# Side-chain swaps at the interface of a nanobody and a Thermococcus RelE/ParE family toxin

Target, a type II toxin-antitoxin system RelE/ParE family toxin from Thermococcus: MSYELILSGKSEKALKKAPPEDRKRIVSALFKLKENPWAMQYKKLRGYPFYRVRVGDWRIIYTVDDEARIVYVVRLGKREGVYDSL

Starting binder, a nanobody (VHH) of 123 residues: EVQLLESGGGEVQPGGSLRLSCAASGFTFRFYTMSWYRQAPGKQREWVSTIDSDGDTEYAESVKGRFTISRDNAKNTLYLQMSSLRAEDTAVYYCAREPSLSDVLGDSSPPVWGQGTLVTVKP

Folding the sequences together gives this model.
């Protein structure tokens, strides 16, 4: 039932730099994605094999390999800036 | 079913070069941070180099400038190009798949290890 959650190097660095209160909320959201990547209010990004969920001002951009049961977090960051590195 | 198979070890003269390979199977290679470690006789296993899923690399100070880690995600293969080899580099070299969750998420699972390949730098 649970997925394996993998953070990209850029996502891990962004998480380590997040303010502590934001990091707590992001970590909580990441564990929810690990349990079920489709249970949160996600949006599919047009033109990408990526999905996005919101956590306050933050965005988590991820992809899912359902066969391997992997949630791969491609990027996380604030608002529009998170899309700049895609 | 996860497998890591190292190859390319052997005997070499000081100042020589070797390229190690690690063939990976049973997992989605491109998503994982991969590392090389080594263990000299009678010593503890020590970290050598790491390459993450974005291709960013890190090196132990003792090998910086002499070793180059790389990956080919299309071939599911990790590499270590070793140059300017010294007697102190003699060790069994291990390919490792690092845990998928970072310590920020509270995960301290061990790496998945390969079998090792012996590198001997002759005196």

The site spans strands and helices of the target. The binder's CDR1 loop lies on a strand surface formed by target Glu4, Ile6, Ile70 and Tyr72. CDR2 faces target Tyr72 and the basic Lys10, Lys13 and Arg75, while CDR3 runs from target Glu4, Leu5 and Ile6 onto the helices around Leu15 and Val27. Numbering is sequential along each chain and follows no antibody scheme.

All structures and effects on binding are computed, so they are plausible estimates and not measurements. Each trial modifies the best design so far, called the working design, and is compared with it.

## The strand surface and its edge

Trial 1 introduces Ser53Lys in CDR2. Put simply, the swap is predicted to make the binder hold the target far less tightly. Ser53 forms a hydrogen bond with target Tyr72, whereas the lysine variant has no reliable placement. A long, positive side chain may fit poorly beside this basic part of the target.

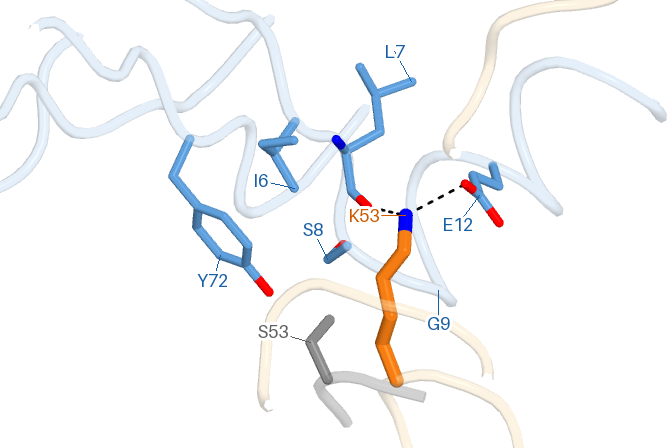
Ser53Lys is shown near target Ile6, Gly9, Glu12 and Tyr72, with the old side chain gray, the new one orange and target residues blue. Here and below, any dashes link polar atoms that lie close in one sampled model; the text counts only contacts that most of the models share.

Trial 2 makes Phe31Tyr in CDR1, and predicted recognition of the target improves. The phenylalanine rests against target Ile6, Ile70 and Tyr72. Tyrosine keeps these contacts and also reaches target Asp65, with both packing and a hydrogen bond. The added hydroxyl appears to suit a hydrophobic patch with an acidic rim. Tyr31 enters the working design.

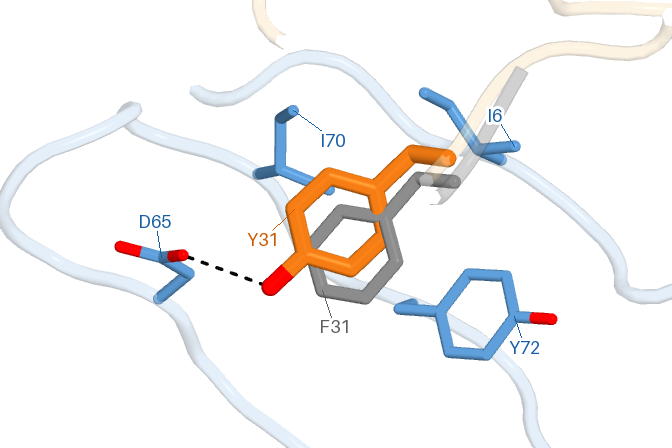
Phe31Tyr is shown with target Ile6, Asp65, Ile70 and Tyr72.

Upon Ser100Asn in CDR3, in trial 3, the complex is expected to form less readily. Serine hydrogen-bonds to target Glu4 and lies against Glu4 and Ile6. Asparagine keeps the Ile6 contact but bonds to the backbone of target Leu5 instead. Binder Leu101, Val104 and Leu105 lose contact with target Leu5, Arg23 and Leu7, respectively, suggesting that the larger side chain unsettles the loop.

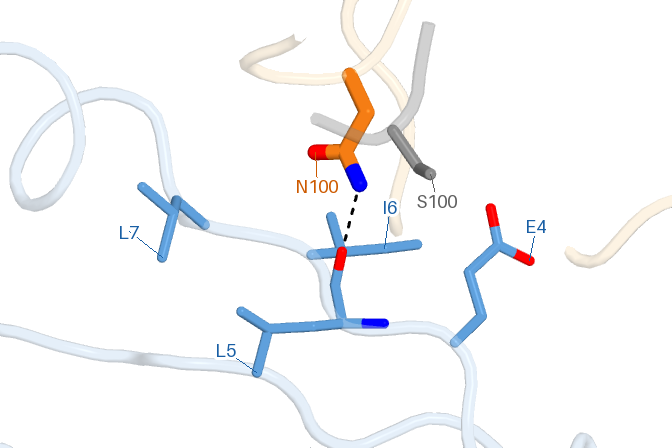
Ser100Asn is shown with target Glu4, Leu5, Ile6 and Leu7.

Trial 4, Tyr31Ala in CDR1, is computed to be strongly unfavorable for binding. Alanine removes the ring that covers target Ile6, Ile70 and Tyr72, along with the hydrogen bond to Asp65, and no dependable bound arrangement emerges. A methyl group is probably too small to anchor the loop here.

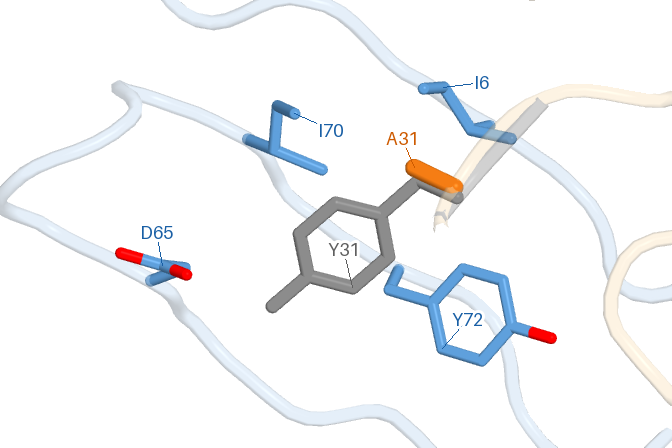
Tyr31Ala is laid onto the earlier design's pose, beside target Ile6, Asp65, Ile70 and Tyr72.

When Leu101Tyr is introduced into CDR3 in trial 5, the predicted verdict for binding is improvement. Leucine contacts target Leu5, while tyrosine reaches both Leu5 and the target's Phe31. Binder Ser100 gains a hydrogen bond to the backbone of target Leu5 and a main-chain pairing with Leu7. Binder Asp54 trades its bonds to the backbone of target Gly9 and Lys10 for a salt bridge with Lys10. The larger ring may help seat CDR3 along the strand, and Tyr101 is carried forward with Tyr31.

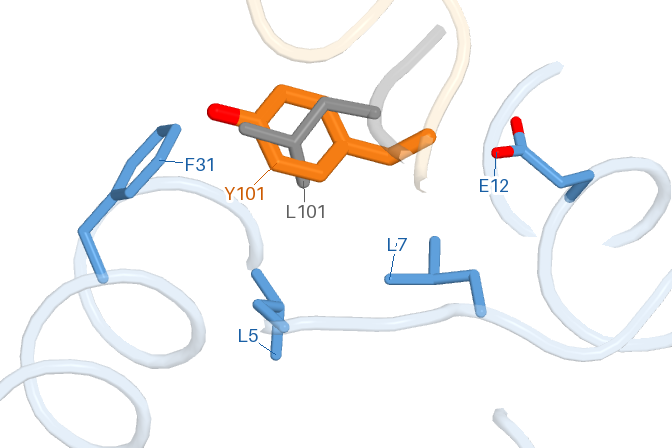
Leu101Tyr is shown with target Leu5, Leu7, Glu12 and Phe31.

In the modelled complex of trial 6, the Ser100Arg variant binds far less favorably than the working design. Arginine stays against target Glu4 and Ile6 and forms a salt bridge with Glu4, but the hydrogen bonds to the backbone of target Leu5 and Leu7 disappear. Binder Tyr101 and Leu105 also leave target Phe31. The new charge pair apparently cannot replace a close fit to the strand.

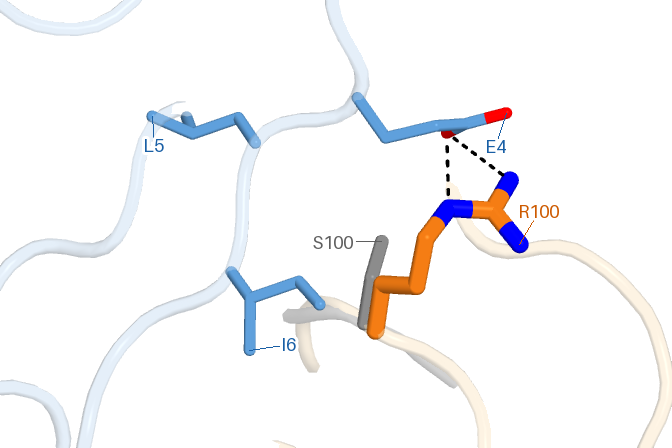
Ser100Arg is shown with target Glu4, Leu5 and Ile6.

Trial 7 combines Asp52Asn in CDR2 with Ser100Tyr in CDR3, and the pair is predicted to loosen binding greatly. In the working design, Asp52 sits against target Gly9, and Ser100 bonds to target Glu4, Leu5 and Leu7. The variant cannot be positioned with confidence, and this trial alone does not separate the lost charge from the added bulk.

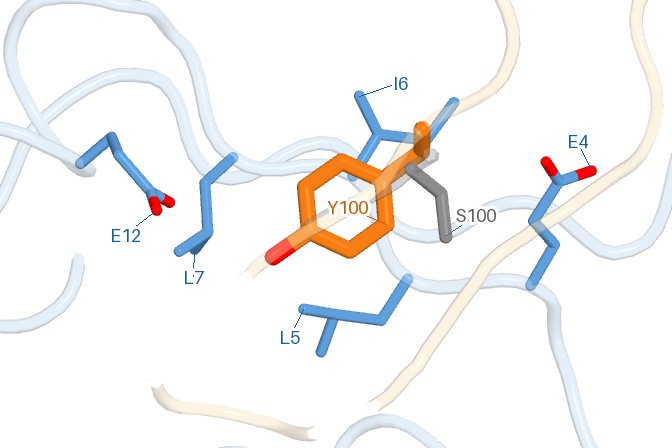
Ser100Tyr is shown with target Glu4, Leu5, Ile6, Leu7 and Glu12.

In the Tyr32Asn variant of trial 8, computed recognition is far poorer than in the working design. The CDR1 tyrosine leans on target Ile6, which the shorter, polar asparagine only grazes. Binder Ser100 loses its bond to target Leu5, and binder Tyr101 and Leu105 lose target Phe31 and Leu15, respectively. The ring may therefore support CDR3 as well as cover Ile6.

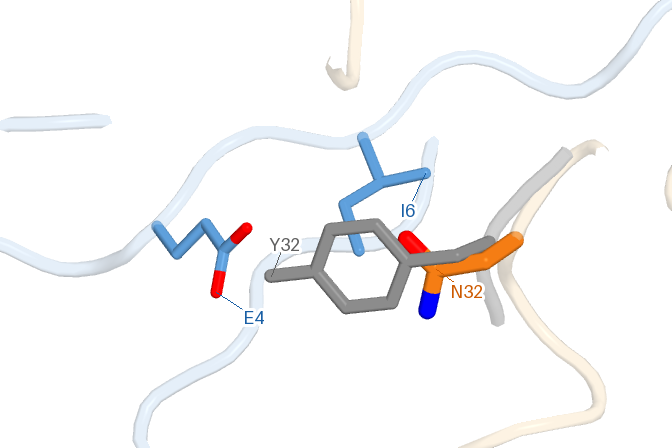
Tyr32Asn is shown with target Glu4 and Ile6.

With Tyr31Gly in trial 9, the complex is predicted to form much less readily. The tyrosine's broad packing and its bond to target Asp65 give way to marginal contact with target Ile6 and Leu7, and the binder shifts. Binder Thr28 and Asp52 find new partners, but binder Arg30, Tyr32 and Ser53 lose their contacts with target Asp65, Ile6 and Tyr72, respectively. Like the alanine result, this points to the ring as an anchor.

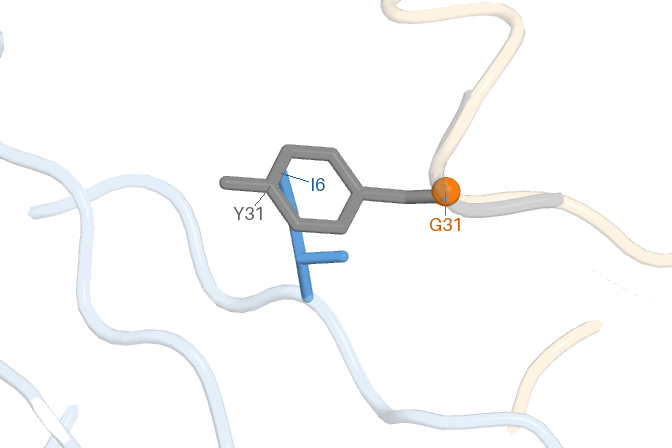
Tyr31Gly is shown near target Ile6, with the old binder laid onto the new pose.

## The helical patch and the CDR3 loop

Trial 10, Leu105Phe, is unfavorable for predicted binding. Leucine nestles among target Leu7, Leu15, Val27, Leu30 and Phe31, whereas phenylalanine meets Leu5, Val27 and Leu30. Binder Ser100 loses its bonds to the target backbone, and binder Asp54 exchanges its salt bridge with target Lys10 for backbone hydrogen bonds. A flat ring seems to fit this hydrophobic patch less well than a branched chain.

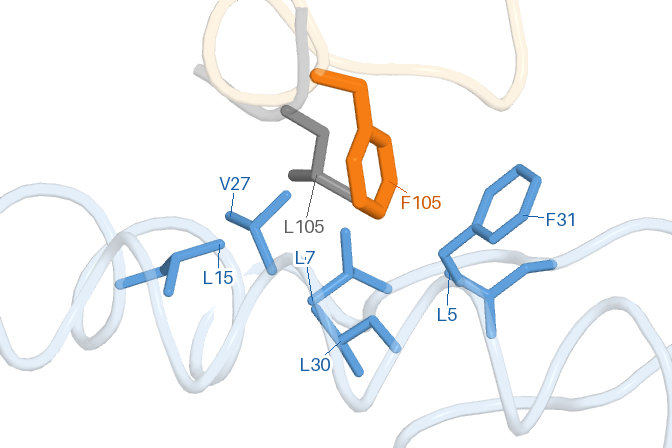
Leu105Phe is shown with target Leu5, Leu7, Leu15, Val27, Leu30 and Phe31.

When Leu105Trp is introduced in trial 11, the computed verdict is impaired binding. Tryptophan contacts target Leu5, Leu30 and Phe31 but gives up the leucine's hold on Leu7, Leu15 and Val27. Binder Ser100 again loses its bonds to the target backbone, although binder Asp56 gains a salt bridge with target Lys13. Both aromatic swaps suggest that extra bulk here disturbs the loop's pairing with the strand.

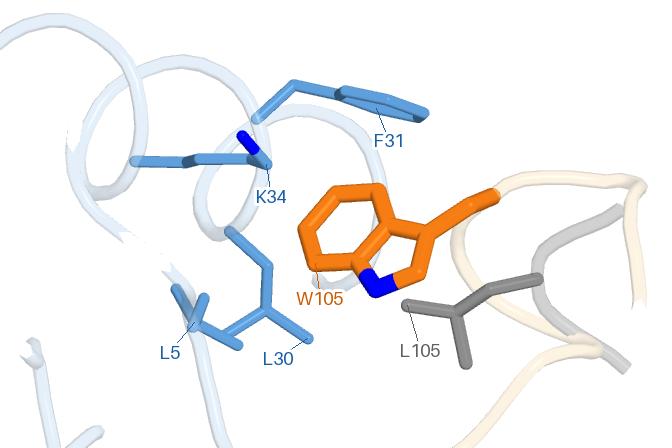
Leu105Trp is shown with target Leu5, Leu30, Phe31 and Lys34, the old binder laid onto the new pose.

As modelled in trial 12, the variant carrying Ser100Tyr and Val104Trp binds far less favorably. In the working design, Ser100 bonds to the target strand and Val104 lies against target Leu15, Lys16 and Arg23. With both enlarged, the binder has no trustworthy placement. The effect of Val104Trp itself remains unknown because it is not isolated.

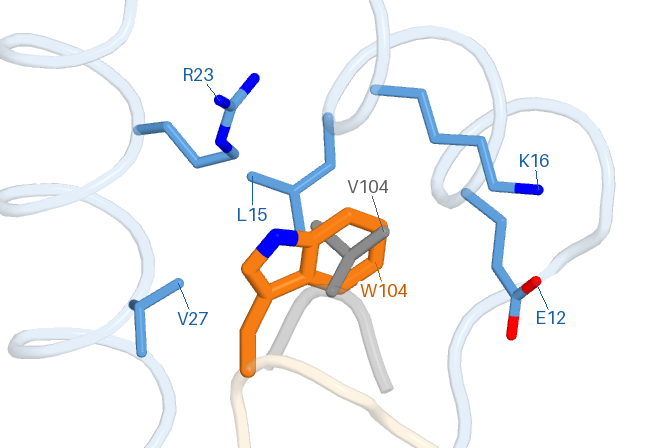
Val104Trp is shown with target Glu12, Leu15, Lys16, Arg23 and Val27.

## Around target Glu4 and Ile6

Trial 13 introduces Ser100Met, which is expected to make the binder stick much less tightly. Methionine is longer than serine and lacks a hydroxyl for hydrogen bonding near target Glu4 and Leu5. The variant's position is too uncertain to assign contacts, but even a flexible side chain of this length seems poorly accommodated.

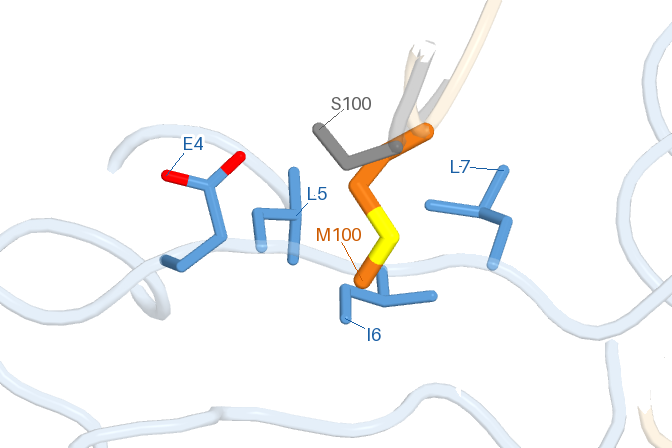
Ser100Met is laid onto the earlier design's pose, beside target Glu4, Leu5, Ile6 and Leu7.

In the Tyr32Phe variant of trial 14, predicted recognition is poorer than in the working design. Either ring rests on target Ile6, so the direct contacts do not explain the difference. Binder Ser100 loses its bond to target Leu5 and binder Val104 leaves target Arg23, which may reflect an indirect role for the hydroxyl in positioning CDR3.

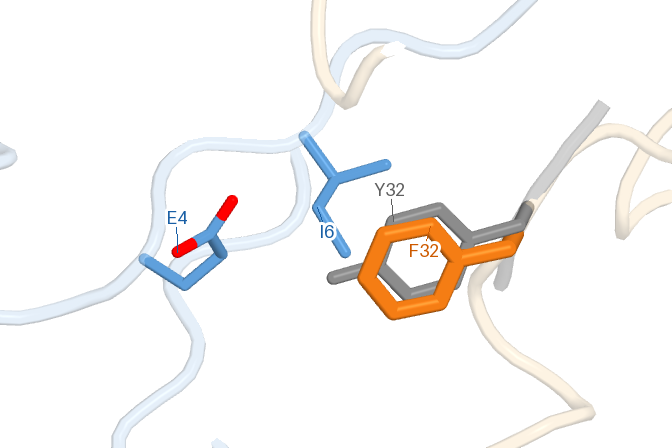
Tyr32Phe is shown with target Glu4 and Ile6.

Upon Tyr32Ile, in trial 15, the modelled complex forms far less readily. Where tyrosine covers target Ile6, isoleucine only brushes Glu4 and Ile6. Binder Arg97 gains a salt bridge with target Glu4, but binder Ser100 loses its contact with Ile6 and its bonds to the target backbone. Hydrophobic character without the reach of a ring appears insufficient.

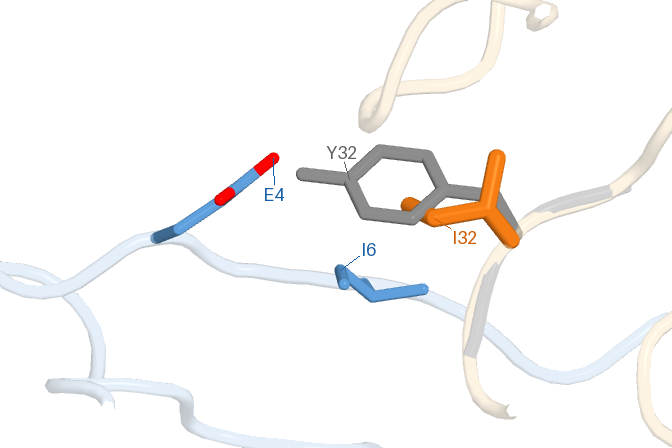
Tyr32Ile is shown with target Glu4 and Ile6.

Trial 16, Ser100Tyr alone, is predicted to be strongly unfavorable. A bulky ring replaces the serine that bonds to target Glu4, Leu5 and Leu7, and no well-defined complex results. This swap could by itself account for trials 7 and 12, which therefore say little about Asp52Asn or Val104Trp.

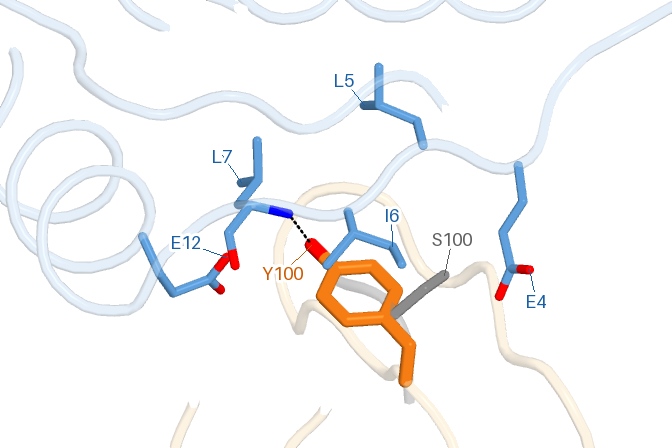
Ser100Tyr appears beside target Glu4, Leu5, Ile6, Leu7 and Glu12.

## Around target Ile70 and Tyr72

When Thr28His in CDR1 and Ser53Ala in CDR2 are introduced together in trial 17, the predicted verdict for binding is improvement. Histidine settles against target Ala68 and Ile70, which threonine scarcely reaches. Alanine replaces the serine's hydrogen bond to target Tyr72 with packing, and binder Asp54 now bonds to Tyr72 and lies against it. Binder Asp52 gains a bond to the backbone of target Gly9.

In exchange, binder Arg30 and Asp54 lose their salt bridges with target Asp65 and Lys10, and binder Tyr31 leaves target Ile6. Closer packing plausibly outweighs these losses, though neither swap can be credited separately. Both are kept.

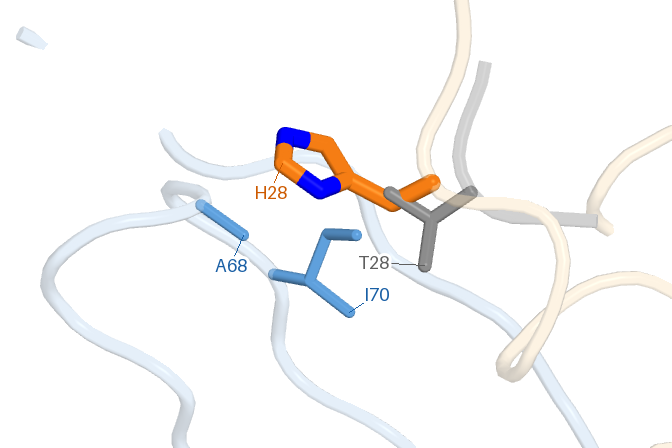
Thr28His is shown with target Ala68 and Ile70.

## The interface as a whole

The best design overall carries Thr28His, Phe31Tyr, Ser53Ala and Leu101Tyr. It is predicted to bind far better than the starting nanobody, and its interface is modelled with confidence.

Its sequence is: EVQLLESGGGEVQPGGSLRLSCAASGFHFRYYTMSWYRQAPGKQREWVSTIDADGDTEYAESVKGRFTISRDNAKNTLYLQMSSLRAEDTAVYYCAREPSYSDVLGDSSPPVWGQGTLVTVKP

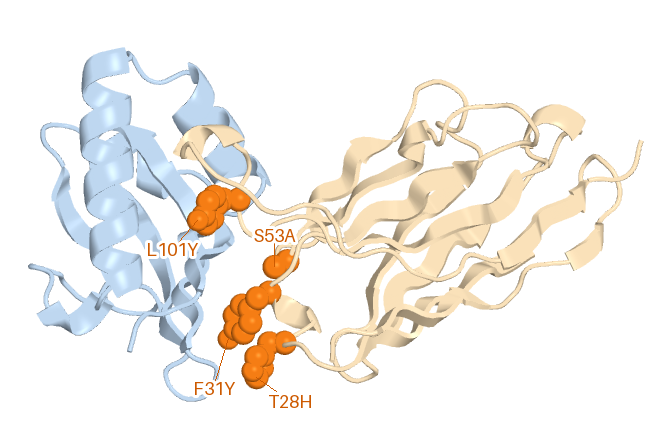
The whole complex is shown with the target pale blue, the binder pale orange and the side chains that differ from the start as orange spheres.

On the strand surface, the predictions favor tyrosine at binder positions 31 and 32. Tyr31 covers target Ile70 and Tyr72 while bonding to Asp65, and Tyr32 covers target Ile6. Binder His28 and a small Ala53 are favored as a pair. Acidic CDR2 residues complement the basic flank, with binder Asp54, Asp56 and Glu58 meeting target Arg75, Lys10 and Lys13, although no trial tests these positions directly.

In CDR3, the predictions favor a small serine at position 100, which bonds to target Glu4 and pairs with the backbone of Leu7. They also favor tyrosine at 101, against target Leu5, and a branched leucine at 105, among target Leu15, Val27, Leu30 and Phe31. They argue against removing the ring at 31 or 32, dropping the hydroxyl at 32, enlarging residue 100, or placing lysine at 53 or an aromatic ring at 105. Overall, the modelled target favors aromatic cover of its strands and a closely seated CDR3, and a new salt bridge does not make up for losing either.